Antibody substitutions against the ribosomal processing cysteine protease Prp from Agathobacter

Target sequence: MITVTIYQRCNNQHKEIIGYEMKGHAGYAESGFDIYCSAVSVLAITTANSLEQIAHVSIKEKESDGYLKIQITDEPNEASQILLQSMILGLKGILNDNGKKFLKVNFEEV

Starting antibody Fv, numbered sequentially along each chain: VH: QVKLVQSGAEVKKPGASVKVSCKASGYNIEDYYIAWVRQAPGQGLEWIGEILPALDVINYAQKFQGRATMTADTSTSTVYMELSSLRSEDTAVYYCARWNHSAPRSDVWGQGTTVTVSS VL: DIQMTQSPSSLSASVGDRVTITCQASQDIYGELNWYQQKPGKAPKLLIYYATDLQSGVPSRFSGSGSGTDYTFTISSLQPEDIATYYCQQTYGAESTFGGGTKVEIK

Structure prediction before any mutation:
Amino acid sequence: MITVTIYQRCNNQHKEIIGYEMKGHAGYAESGFDIYCSAVSVLAITTANSLEQIAHVSIKEKESDGYLKIQITDEPNEASQILLQSMILGLKGILNDNGKKFLKVNFEEV
Amino acid sequence: QVKLVQSGAEVKKPGASVKVSCKASGYNIEDYYIAWVRQAPGQGLEWIGEILPALDVINYAQKFQGRATMTADTSTSTVYMELSSLRSEDTAVYYCARWNHSAPRSDVWGQGTTVTVSS
Amino acid sequence: DIQMTQSPSSLSASVGDRVTITCQASQDIYGELNWYQQKPGKAPKLLIYYATDLQSGVPSRFSGSGSGTDYTFTISSLQPEDIATYYCQQTYGAESTFGGGTKVEIK
């Protein structure tokens, strides 16, 4: 099971995505898991690089085997939110393309 | 305060359908999985499925695939579970519950809806 | 799907006794296991998540342990208010499944 958590904060009228976390279980060998794990990993890593290199926001990254956590550490901007929404669109695409068996997505308010 | 309030008890005949509602308050239903769990009289808990409205994700237990239909109406903050082709074995209390696959830190359950299937 | 075998199906113990309930999964679930308490006529209440983590507001006499396929739920000193049915639940698979339950009664 791959689990992605989207961290958001909300005022009365607006949601901002301020980070995300990806967890996978090492040693899960069910057929097709490696493909979905790779797809989610590429989305998560590309988004992290794009936040820094394209949106020019500062991030804090924690990474270990089967784990990635990203936090935006300065003020989010419009470009960062577009990139994060693009990642979420990709996750939805994976879920709708037979990924529901291998991927769960959560939203958390911080 | 997060609350889940379910529709009232139902009595149905075999072959009919039932649609149970679960109205949420105190949070945005788009962002959380709502699971449906049932319990037949004197029996254990049985997971039926779950819905995540924000991403249009619905997972059914294989046993209920083709008979259960879950929907959400975000404008009324309400989730529905419809079970078709009812049998006497479907007599149970049906619960909705909000949960988080990463950490179920906010375990919130509806009060349950009794569905009785009898001729 | 992942089958959960819970033991025993019922038990009777005295106030103050240590009570132990076990669940065995049909495959490794990597600690993705919850324990619930259910009293008659009520919805289940989460006690333990991730096999070992105590839910907020749950008394410390409740604990969980285990890994892999084998998990244990313990009440260190049984109280009268602990009369209930207890269920394990795995959340690792695409379909979640519950153990058969353990009815706990006071002698």
């Amino acid at each position: 099971m791959i689990t992605v958590t989207i961290y958001q904060r909300c005022n009365n009228q607006h949601k901002e995505i301020i980070g995300y976390e990806m967890k996978g279980h090492a040693g899960y060998a069910e057929s097709g898991f490696d493909i979905y794990c790779s797809a989610v990993s590429v989305l998560a890593i590309t988004t992290a690089n794009s936040l820094e290199q394209i949106a020019h926001v500062s991030i804090k990254e924690k990474e270990s085997d089967g784990y990635l956590k990203i936090q935006i550490t300065d003020e989010p901007n419009e470009a960062s939110q577009i990139l994060l929404q693009s990642m979420i669109l990709g996750l939805k695409g994976i879920l709708n393309d037979n990924g529901k068996k291998f991927l769960k997505v959560n939203f958390e308010e911080v | 305060q997060v609350k889940l309030v379910q529709s009232g008890a139902e009595v149905k005949k075999p072959g009919a359908s039932v649609k149970v509602s679960c109205k949420a308050s105190g949070y945005n239903i788009e962002d959380y999985y709502i699971a449906w769990v049932r319990q037949a009289p004197g029996q254990g808990l049985e997971w039926i499925g779950e819905i995540l409205p924000a991403l249009d994700v619905i997972n059914y237990a294989q046993k209920f695939q083709g008979r259960a239909t879950m929907t959400a109406d975000t404008s009324t903050s309400t989730v529905y579970m419809e079970l078709s082709s009812l049998r006497s074995e479907d007599t149970a209390v049906y619960y909705c519950a909000r949960w988080n696959h990463s950490a179920p830190r906010s375990d919130v359950w509806g009060q349950g809806t009794t569905v009785t299937v009898s001729s | 799907d992942i089958q959960m075998t819970q033991s025993p199906s019922s038990l009777s113990a005295s106030v103050g006794d240590r009570v132990t309930i076990t669940c065995q999964a049909s495959q490794d679930i990597y600690g993705e296991l919850n324990w619930y308490q259910q009293k008659p006529g009520k919805a289940p209440k989460l006690l333990i998540y991730y096999a070992t983590d105590l839910q907020s507001g749950v008394p410390s006499r409740f604990s969980g342990s285990g890994s892999g396929t084998d998990y244990t739920f313990t009440i260190s000193s049984l109280q009268p208010e602990d009369i209930a049915t207890y269920y394990c639940q795995q959340t690792y698979g695409a379909e979640s499944t519950f153990g058969g339950g353990t009815k706990v009664e006071i002698k």

All structures and outcomes here are computed predictions, and none has been checked by experiment.

Round 1. Problem: Heavy-chain N100 hydrogen-bonds to target E108, and light-chain A94 rests against target K101. How do N100P and A94Y together compare with the starting design? Solution: Predicted affinity decreases. Y94 reaches target K100 as well as K101, but P100 makes no stable contact, and heavy-chain H101 loses its backbone hydrogen bond to target N106. Proline may distort CDR-H3, though neither substitution is isolated.

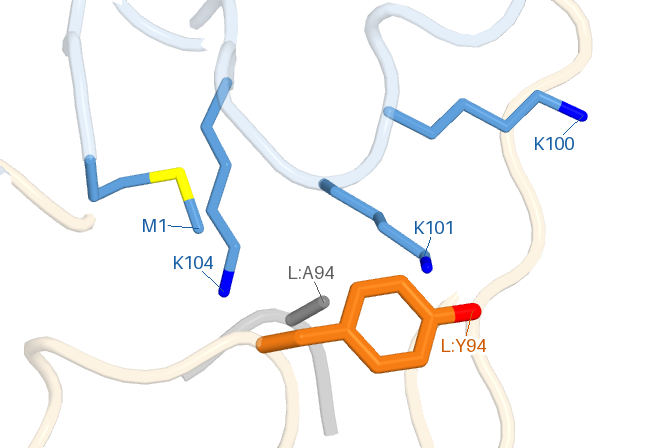
Light-chain A94Y near target K100 and K101, with the old side chain gray, the new one orange and target residues blue. Throughout, dashed lines are the polar contacts of just the one model drawn; the text counts only contacts that most of the models share.

Round 2. Problem: In CDR-H2, heavy-chain E50 forms a salt bridge with target K104, while L55 lies against target K92, V105 and F107. What follows from E50K with L55I? Solution: The pair is strongly disfavored by the calculation, which finds no reliable binding arrangement. Placing a positive charge opposite K104 is a plausible cause, but isoleucine's different branching could also matter.

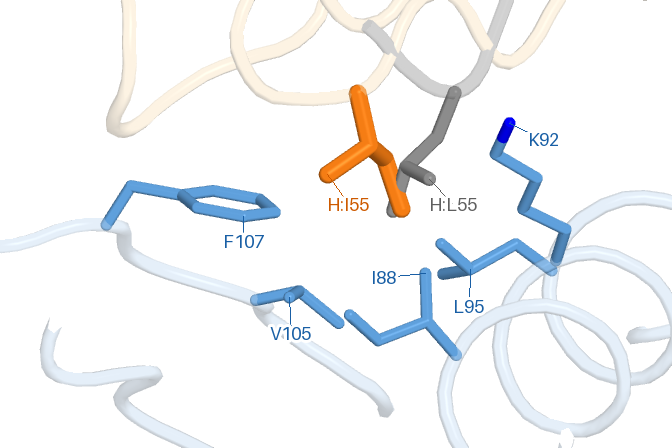
Heavy-chain L55I near target K92, L95, V105 and F107.

Round 3. Problem: Heavy-chain L52, in CDR-H2, only grazes target V105. What does L52S do? Solution: The modelled interface deteriorates sharply, and the antibody can no longer be placed with confidence. So slight a contact does not explain this; the leucine may support the shape of its own loop.

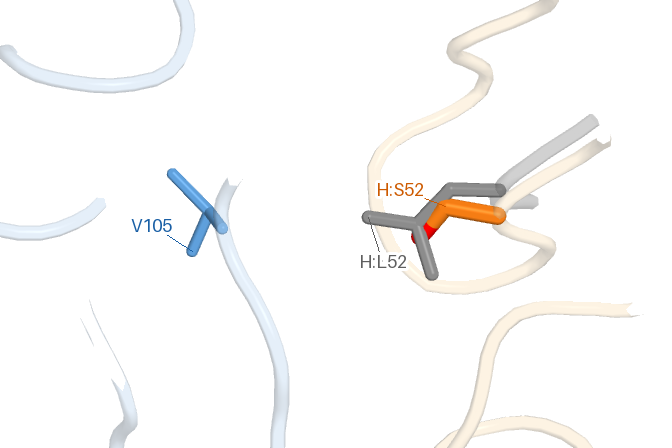
Heavy-chain L52S near target V105.

Round 4. Problem: Light-chain A94, in CDR-L3, touches target K101. How does A94M fare? Solution: Predicted affinity decreases. Methionine reaches target M1, K100 and K101, while heavy-chain V57 loses touch with target K100, and light-chain E32 no longer rests against target H25. The flexible side chain may gain its contacts at its neighbors' expense.

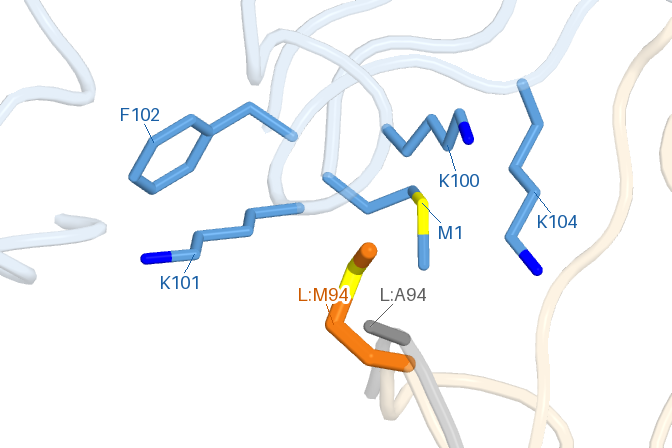
Light-chain A94M near target M1, K100 and K101.

Round 5. Problem: Heavy-chain H101, in CDR-H3, lies against target K104 and hydrogen-bonds through its backbone to target N106. What is the effect of H101Y? Solution: The modelled interface improves, and this design replaces the start as the incumbent. Tyrosine keeps both interactions and also meets target M1, as does light-chain E32. Its larger ring probably fits better along the hydrocarbon stem of K104.

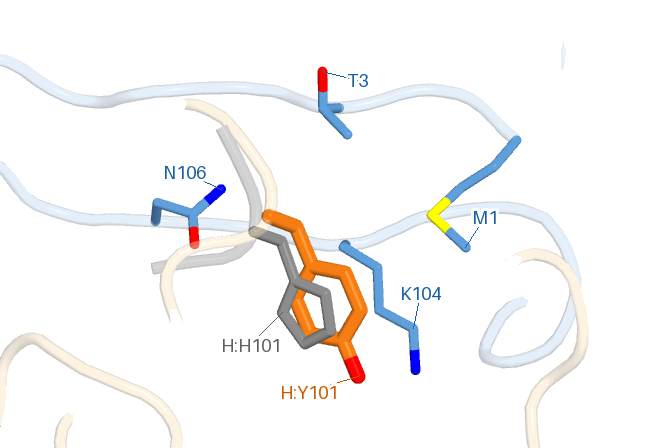
Heavy-chain H101Y near target M1, K104 and N106.

Round 6. Problem: Heavy-chain Y33, in CDR-H1, leans on target K104 and hydrogen-bonds to the backbone of target V105; heavy-chain L55 contacts target V105 and F107. What happens with Y33N and L55F? Solution: Predicted affinity decreases steeply, so the incumbent stands. F55 spreads across target I88, L91, K92, L95, V105 and F107, but N33 only brushes the target, and heavy-chain D56 loses its salt bridge to target K92. Asparagine may be too short, or phenylalanine too bulky.

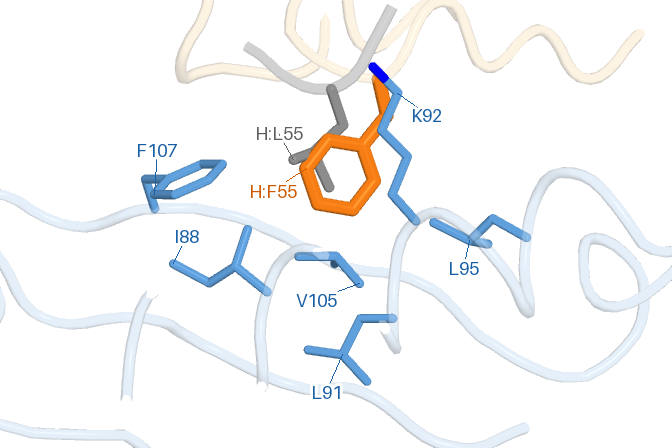
Heavy-chain L55F near target I88, L91, K92, L95, V105 and F107.

Round 7. Problem: Light-chain Y92, in CDR-L3, makes only glancing contact with target M1, Y28, E30 and K101. How does Y92E compare? Solution: It is favored by the calculation and joins heavy-chain Y101 in the incumbent. Glutamate settles against target M1 and H25, hydrogen-bonding to the backbone of the former and to the histidine. Heavy-chain S102 trades its hydrogen bonds to target T5 and N106 for one to E108. The gain probably comes from replacing a loosely held ring with a well-placed acceptor.

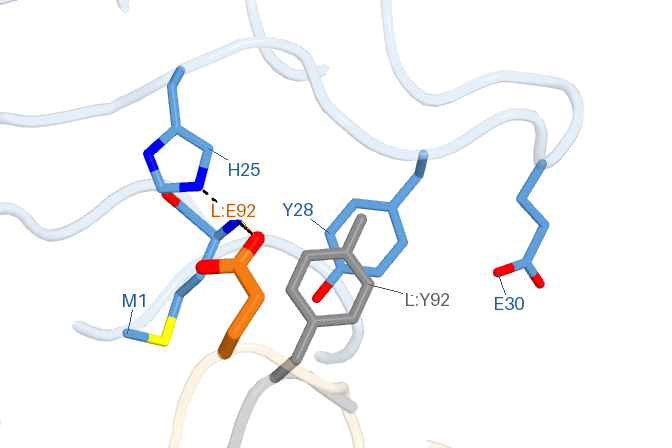
Light-chain Y92E near target M1, H25 and Y28.

Round 8. Problem: Heavy-chain N28, in CDR-H1, scarcely reaches target K15. What does N28W bring? Solution: Predicted affinity is essentially unchanged, and the incumbent remains. Tryptophan lies against K15, and heavy-chain E30 gains a salt bridge to that lysine. These contacts may be too exposed to solvent to contribute much.

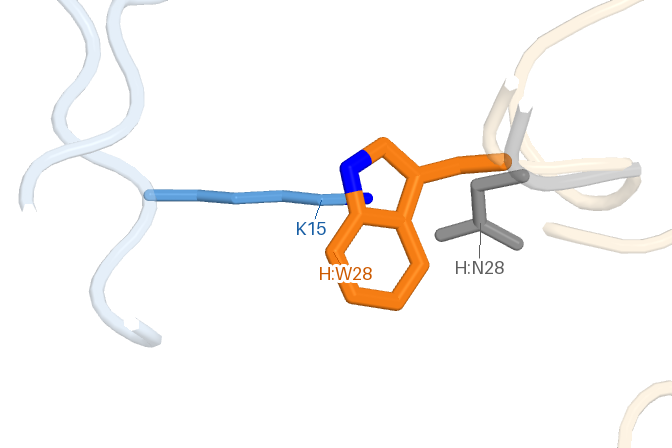
Heavy-chain N28W near target K15.

Round 9. Problem: Heavy-chain Y33 contacts target K104 and the V105 backbone, while the backbone of heavy-chain I58 hydrogen-bonds to target K100. What results from Y33R with I58Q? Solution: The modelled interface deteriorates markedly. Both positions keep their hydrogen bonds, but R33 gives up the K104 contact, and the salt bridge from heavy-chain D56 to target K92 disappears. Arginine may sit poorly beside a lysine, although Q58 could share responsibility.

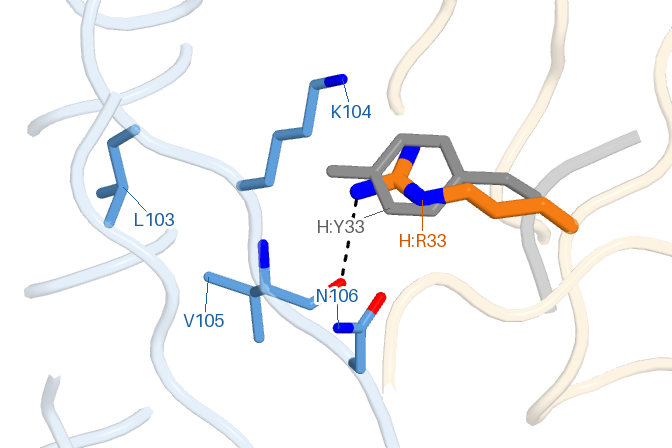
Heavy-chain Y33R near target K104, V105 and N106.

Round 10. Problem: Heavy-chain N28 skims target K15, and heavy-chain L55 nestles among target K92, L95, V105 and F107. How do N28D and L55E fare together? Solution: They are disfavored by the calculation. D28 forms a salt bridge with K15 and E55 with K92, but position 55 abandons L95, V105 and F107, and heavy-chain D56 loses its own bridge to K92. The new charge pairs probably cannot repay the lost hydrophobic contact.

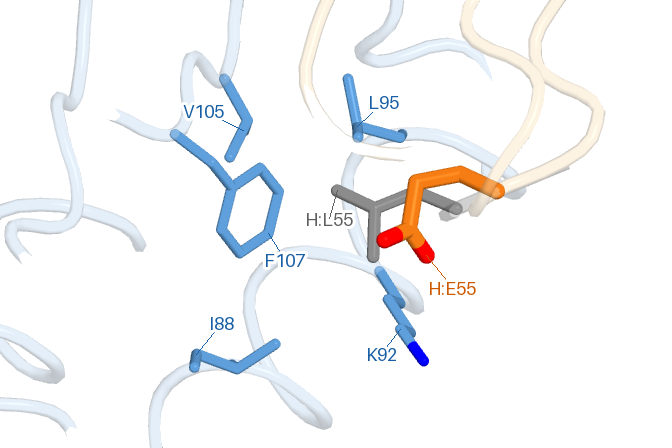
Heavy-chain L55E near target K92, L95, V105 and F107.

Round 11. Problem: Heavy-chain E50 pairs with target K104, and heavy-chain V57 touches target L95. What do E50W and V57T do? Solution: Predicted affinity decreases. Threonine still touches L95, while tryptophan meets target K100 and cannot supply the K104 salt bridge. The bridge from heavy-chain D56 to target K92 also goes. As in round 2, removing the acid at position 50 is a likely but unisolated cause.

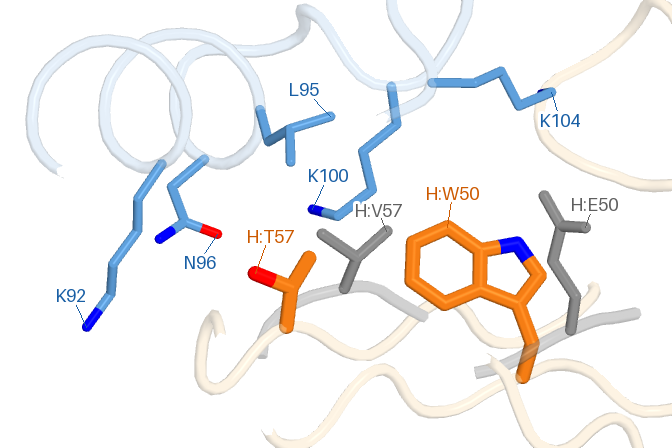
Heavy-chain V57T and E50W near target L95, K100 and K104.

Round 12. Problem: Heavy-chain N100, in CDR-H3, hydrogen-bonds to target E108. What is the outcome of N100Y? Solution: The calculation shows no clear preference, so N100 stays. Tyrosine preserves the bond and adds contact with target N106, while heavy-chain S102 loses its interactions with target T5 and E108. The gains and losses appear to cancel.

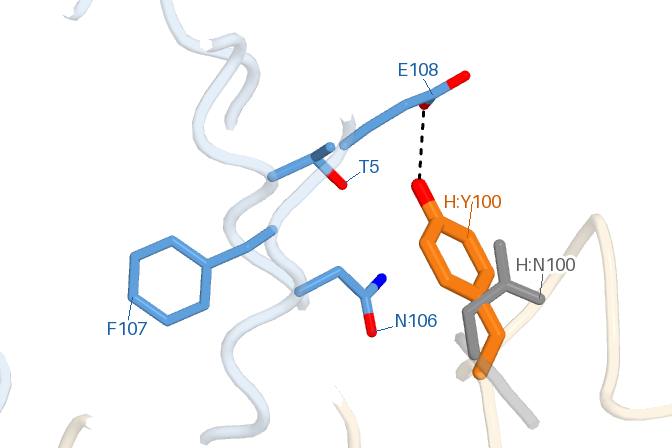
Heavy-chain N100Y near target T5, N106 and E108.

Round 13. Problem: Heavy-chain D31, in CDR-H1, hydrogen-bonds to target Q8, forms a salt bridge with K15 and touches F107. How does D31F compare? Solution: Predicted affinity holds about level, and D31 is retained. Phenylalanine forfeits the polar bonds but lies against target K15 and F107. Nonpolar contact seems able to stand in for them here.

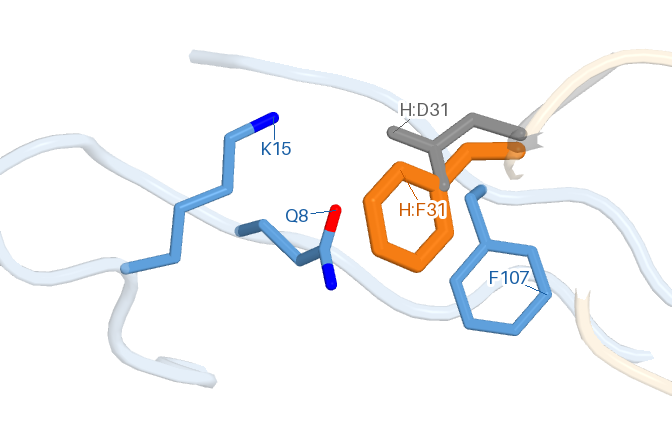
Heavy-chain D31F near target Q8, K15 and F107.

Round 14. Problem: Light-chain Y30, in CDR-L1, rests against target H25. What changes with Y30I? Solution: The modelled interface is about as good as before, leaving the incumbent in place. Isoleucine contacts target H25, A26 and G27, and light-chain E92 exchanges its hydrogen bond to H25 for one to the G27 backbone. This target loop apparently accepts an aromatic or an aliphatic neighbor.

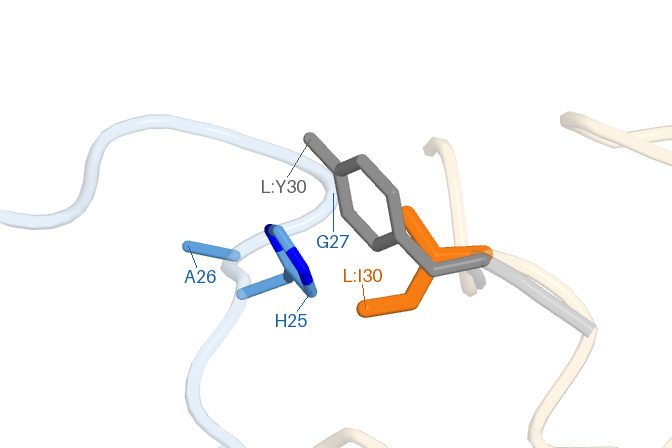
Light-chain Y30I near target H25, A26 and G27.

Round 15. Problem: Heavy-chain N28 lies at the fringe of target K15, and light-chain A94 touches target K101. What follows from N28W with A94F? Solution: Predicted affinity increases, and both substitutions enter the incumbent. W28 lies against K15, F94 spans target K100 and K101, and heavy-chain L55 gains a backbone hydrogen bond to target N96. Since N28W alone was neutral, F94 probably drives the gain, alone or in combination. Methionine and tyrosine reached the same lysines in disfavored designs, so reach is not enough; a rigid, wholly nonpolar ring may suit their stems best.

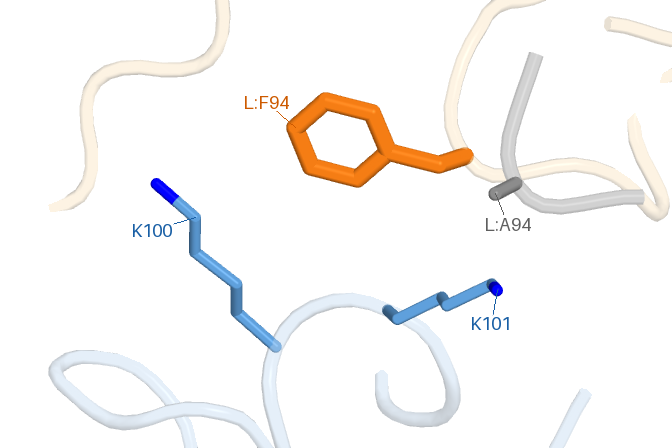
Light-chain A94F near target K100 and K101.

Round 16. Problem: Heavy-chain Y101 contacts target K104 and hydrogen-bonds through its backbone to target N106. What does Y101H do in this incumbent? Solution: The modelled interface deteriorates greatly, so tyrosine stays. Histidine keeps both interactions, but heavy-chain S102 loses contact with target T5 and N106, and heavy-chain L55 loses its bond to target N96. The contacts at position 101 do not explain the drop; the larger ring may help seat the surrounding loops.

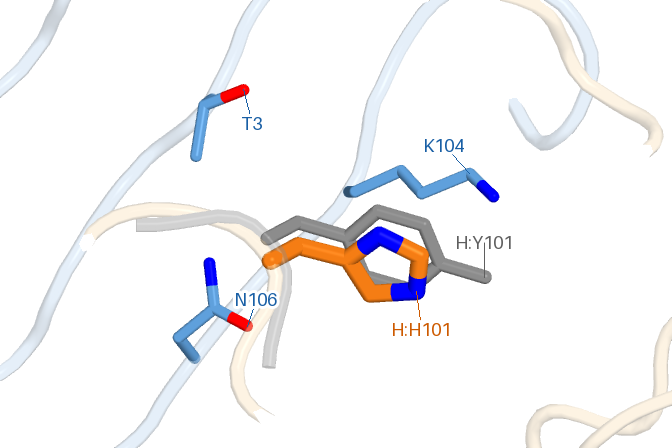
Heavy-chain Y101H near target T3, K104 and N106.

Round 17. Problem: Light-chain Y30 lies against target H25 and Y28, and light-chain F94 against target K100 and K101. How do Y30G and F94R fare? Solution: The calculation disfavors them. Glycine makes a backbone hydrogen bond to H25, arginine touches only K101, and light-chain E92 loses its bond to H25. A positive charge beside the lysines and the missing side chain at position 30 could each contribute.

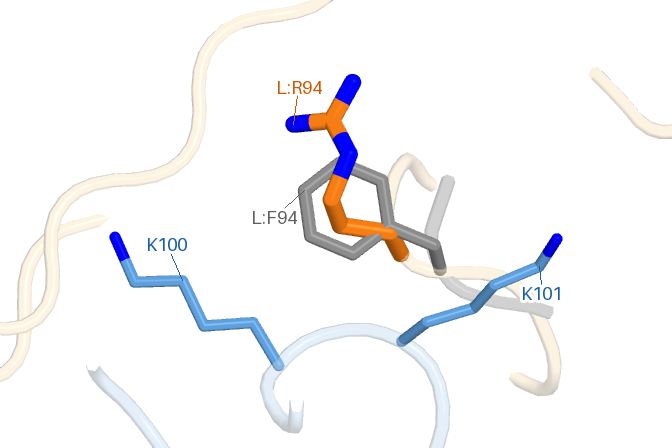
Light-chain F94R near target K100 and K101.

The best design overall comes from round 15 and carries heavy-chain N28W and H101Y with light-chain Y92E and A94F. Its predicted affinity is far above that of the start, and its interface is modelled with confidence.

Final sequence: VH: QVKLVQSGAEVKKPGASVKVSCKASGYWIEDYYIAWVRQAPGQGLEWIGEILPALDVINYAQKFQGRATMTADTSTSTVYMELSSLRSEDTAVYYCARWNYSAPRSDVWGQGTTVTVSS VL: DIQMTQSPSSLSASVGDRVTITCQASQDIYGELNWYQQKPGKAPKLLIYYATDLQSGVPSRFSGSGSGTDYTFTISSLQPEDIATYYCQQTEGFESTFGGGTKVEIK

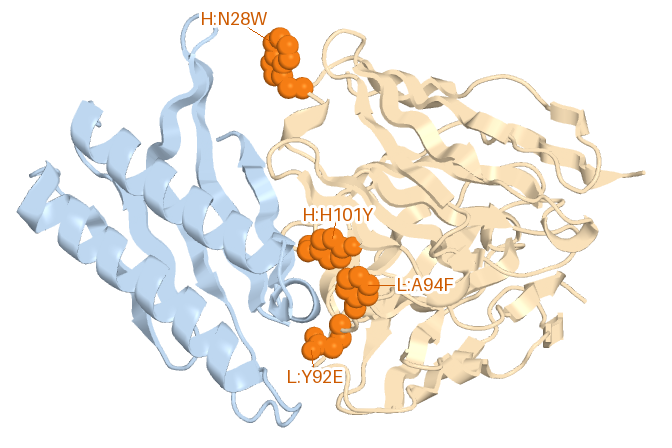
The final complex, with the target pale blue, the antibody pale orange and side chains that differ from the start shown as orange spheres.

Against this target, the predictions favor tyrosine over histidine at heavy-chain 101, beside target K104 and N106, and glutamate at light-chain 92, bonding to target M1 and H25. They also favor phenylalanine at light-chain 94 against target K100 and K101, at least alongside heavy-chain W28. Heavy-chain L52 appears important despite its slight contact. With less certainty, because their replacements came in pairs, they favor keeping the heavy chain's aromatic Y33 at target V105, its leucine at 55 against target L95, V105 and F107, and its acidic E50 opposite target K104. The salt bridge from heavy-chain D56 to target K92 vanishes in several disfavored designs and seems worth preserving.

Heavy-chain 28, 31 and 100 and light-chain 30 tolerate alternatives with little predicted change. The calculations argue against serine at heavy-chain 52 and methionine at light-chain 94. More tentatively, they discourage positive charges beside the target's lysines, proline at heavy-chain 100, and trading hydrophobic contact at heavy-chain 55 for a salt bridge.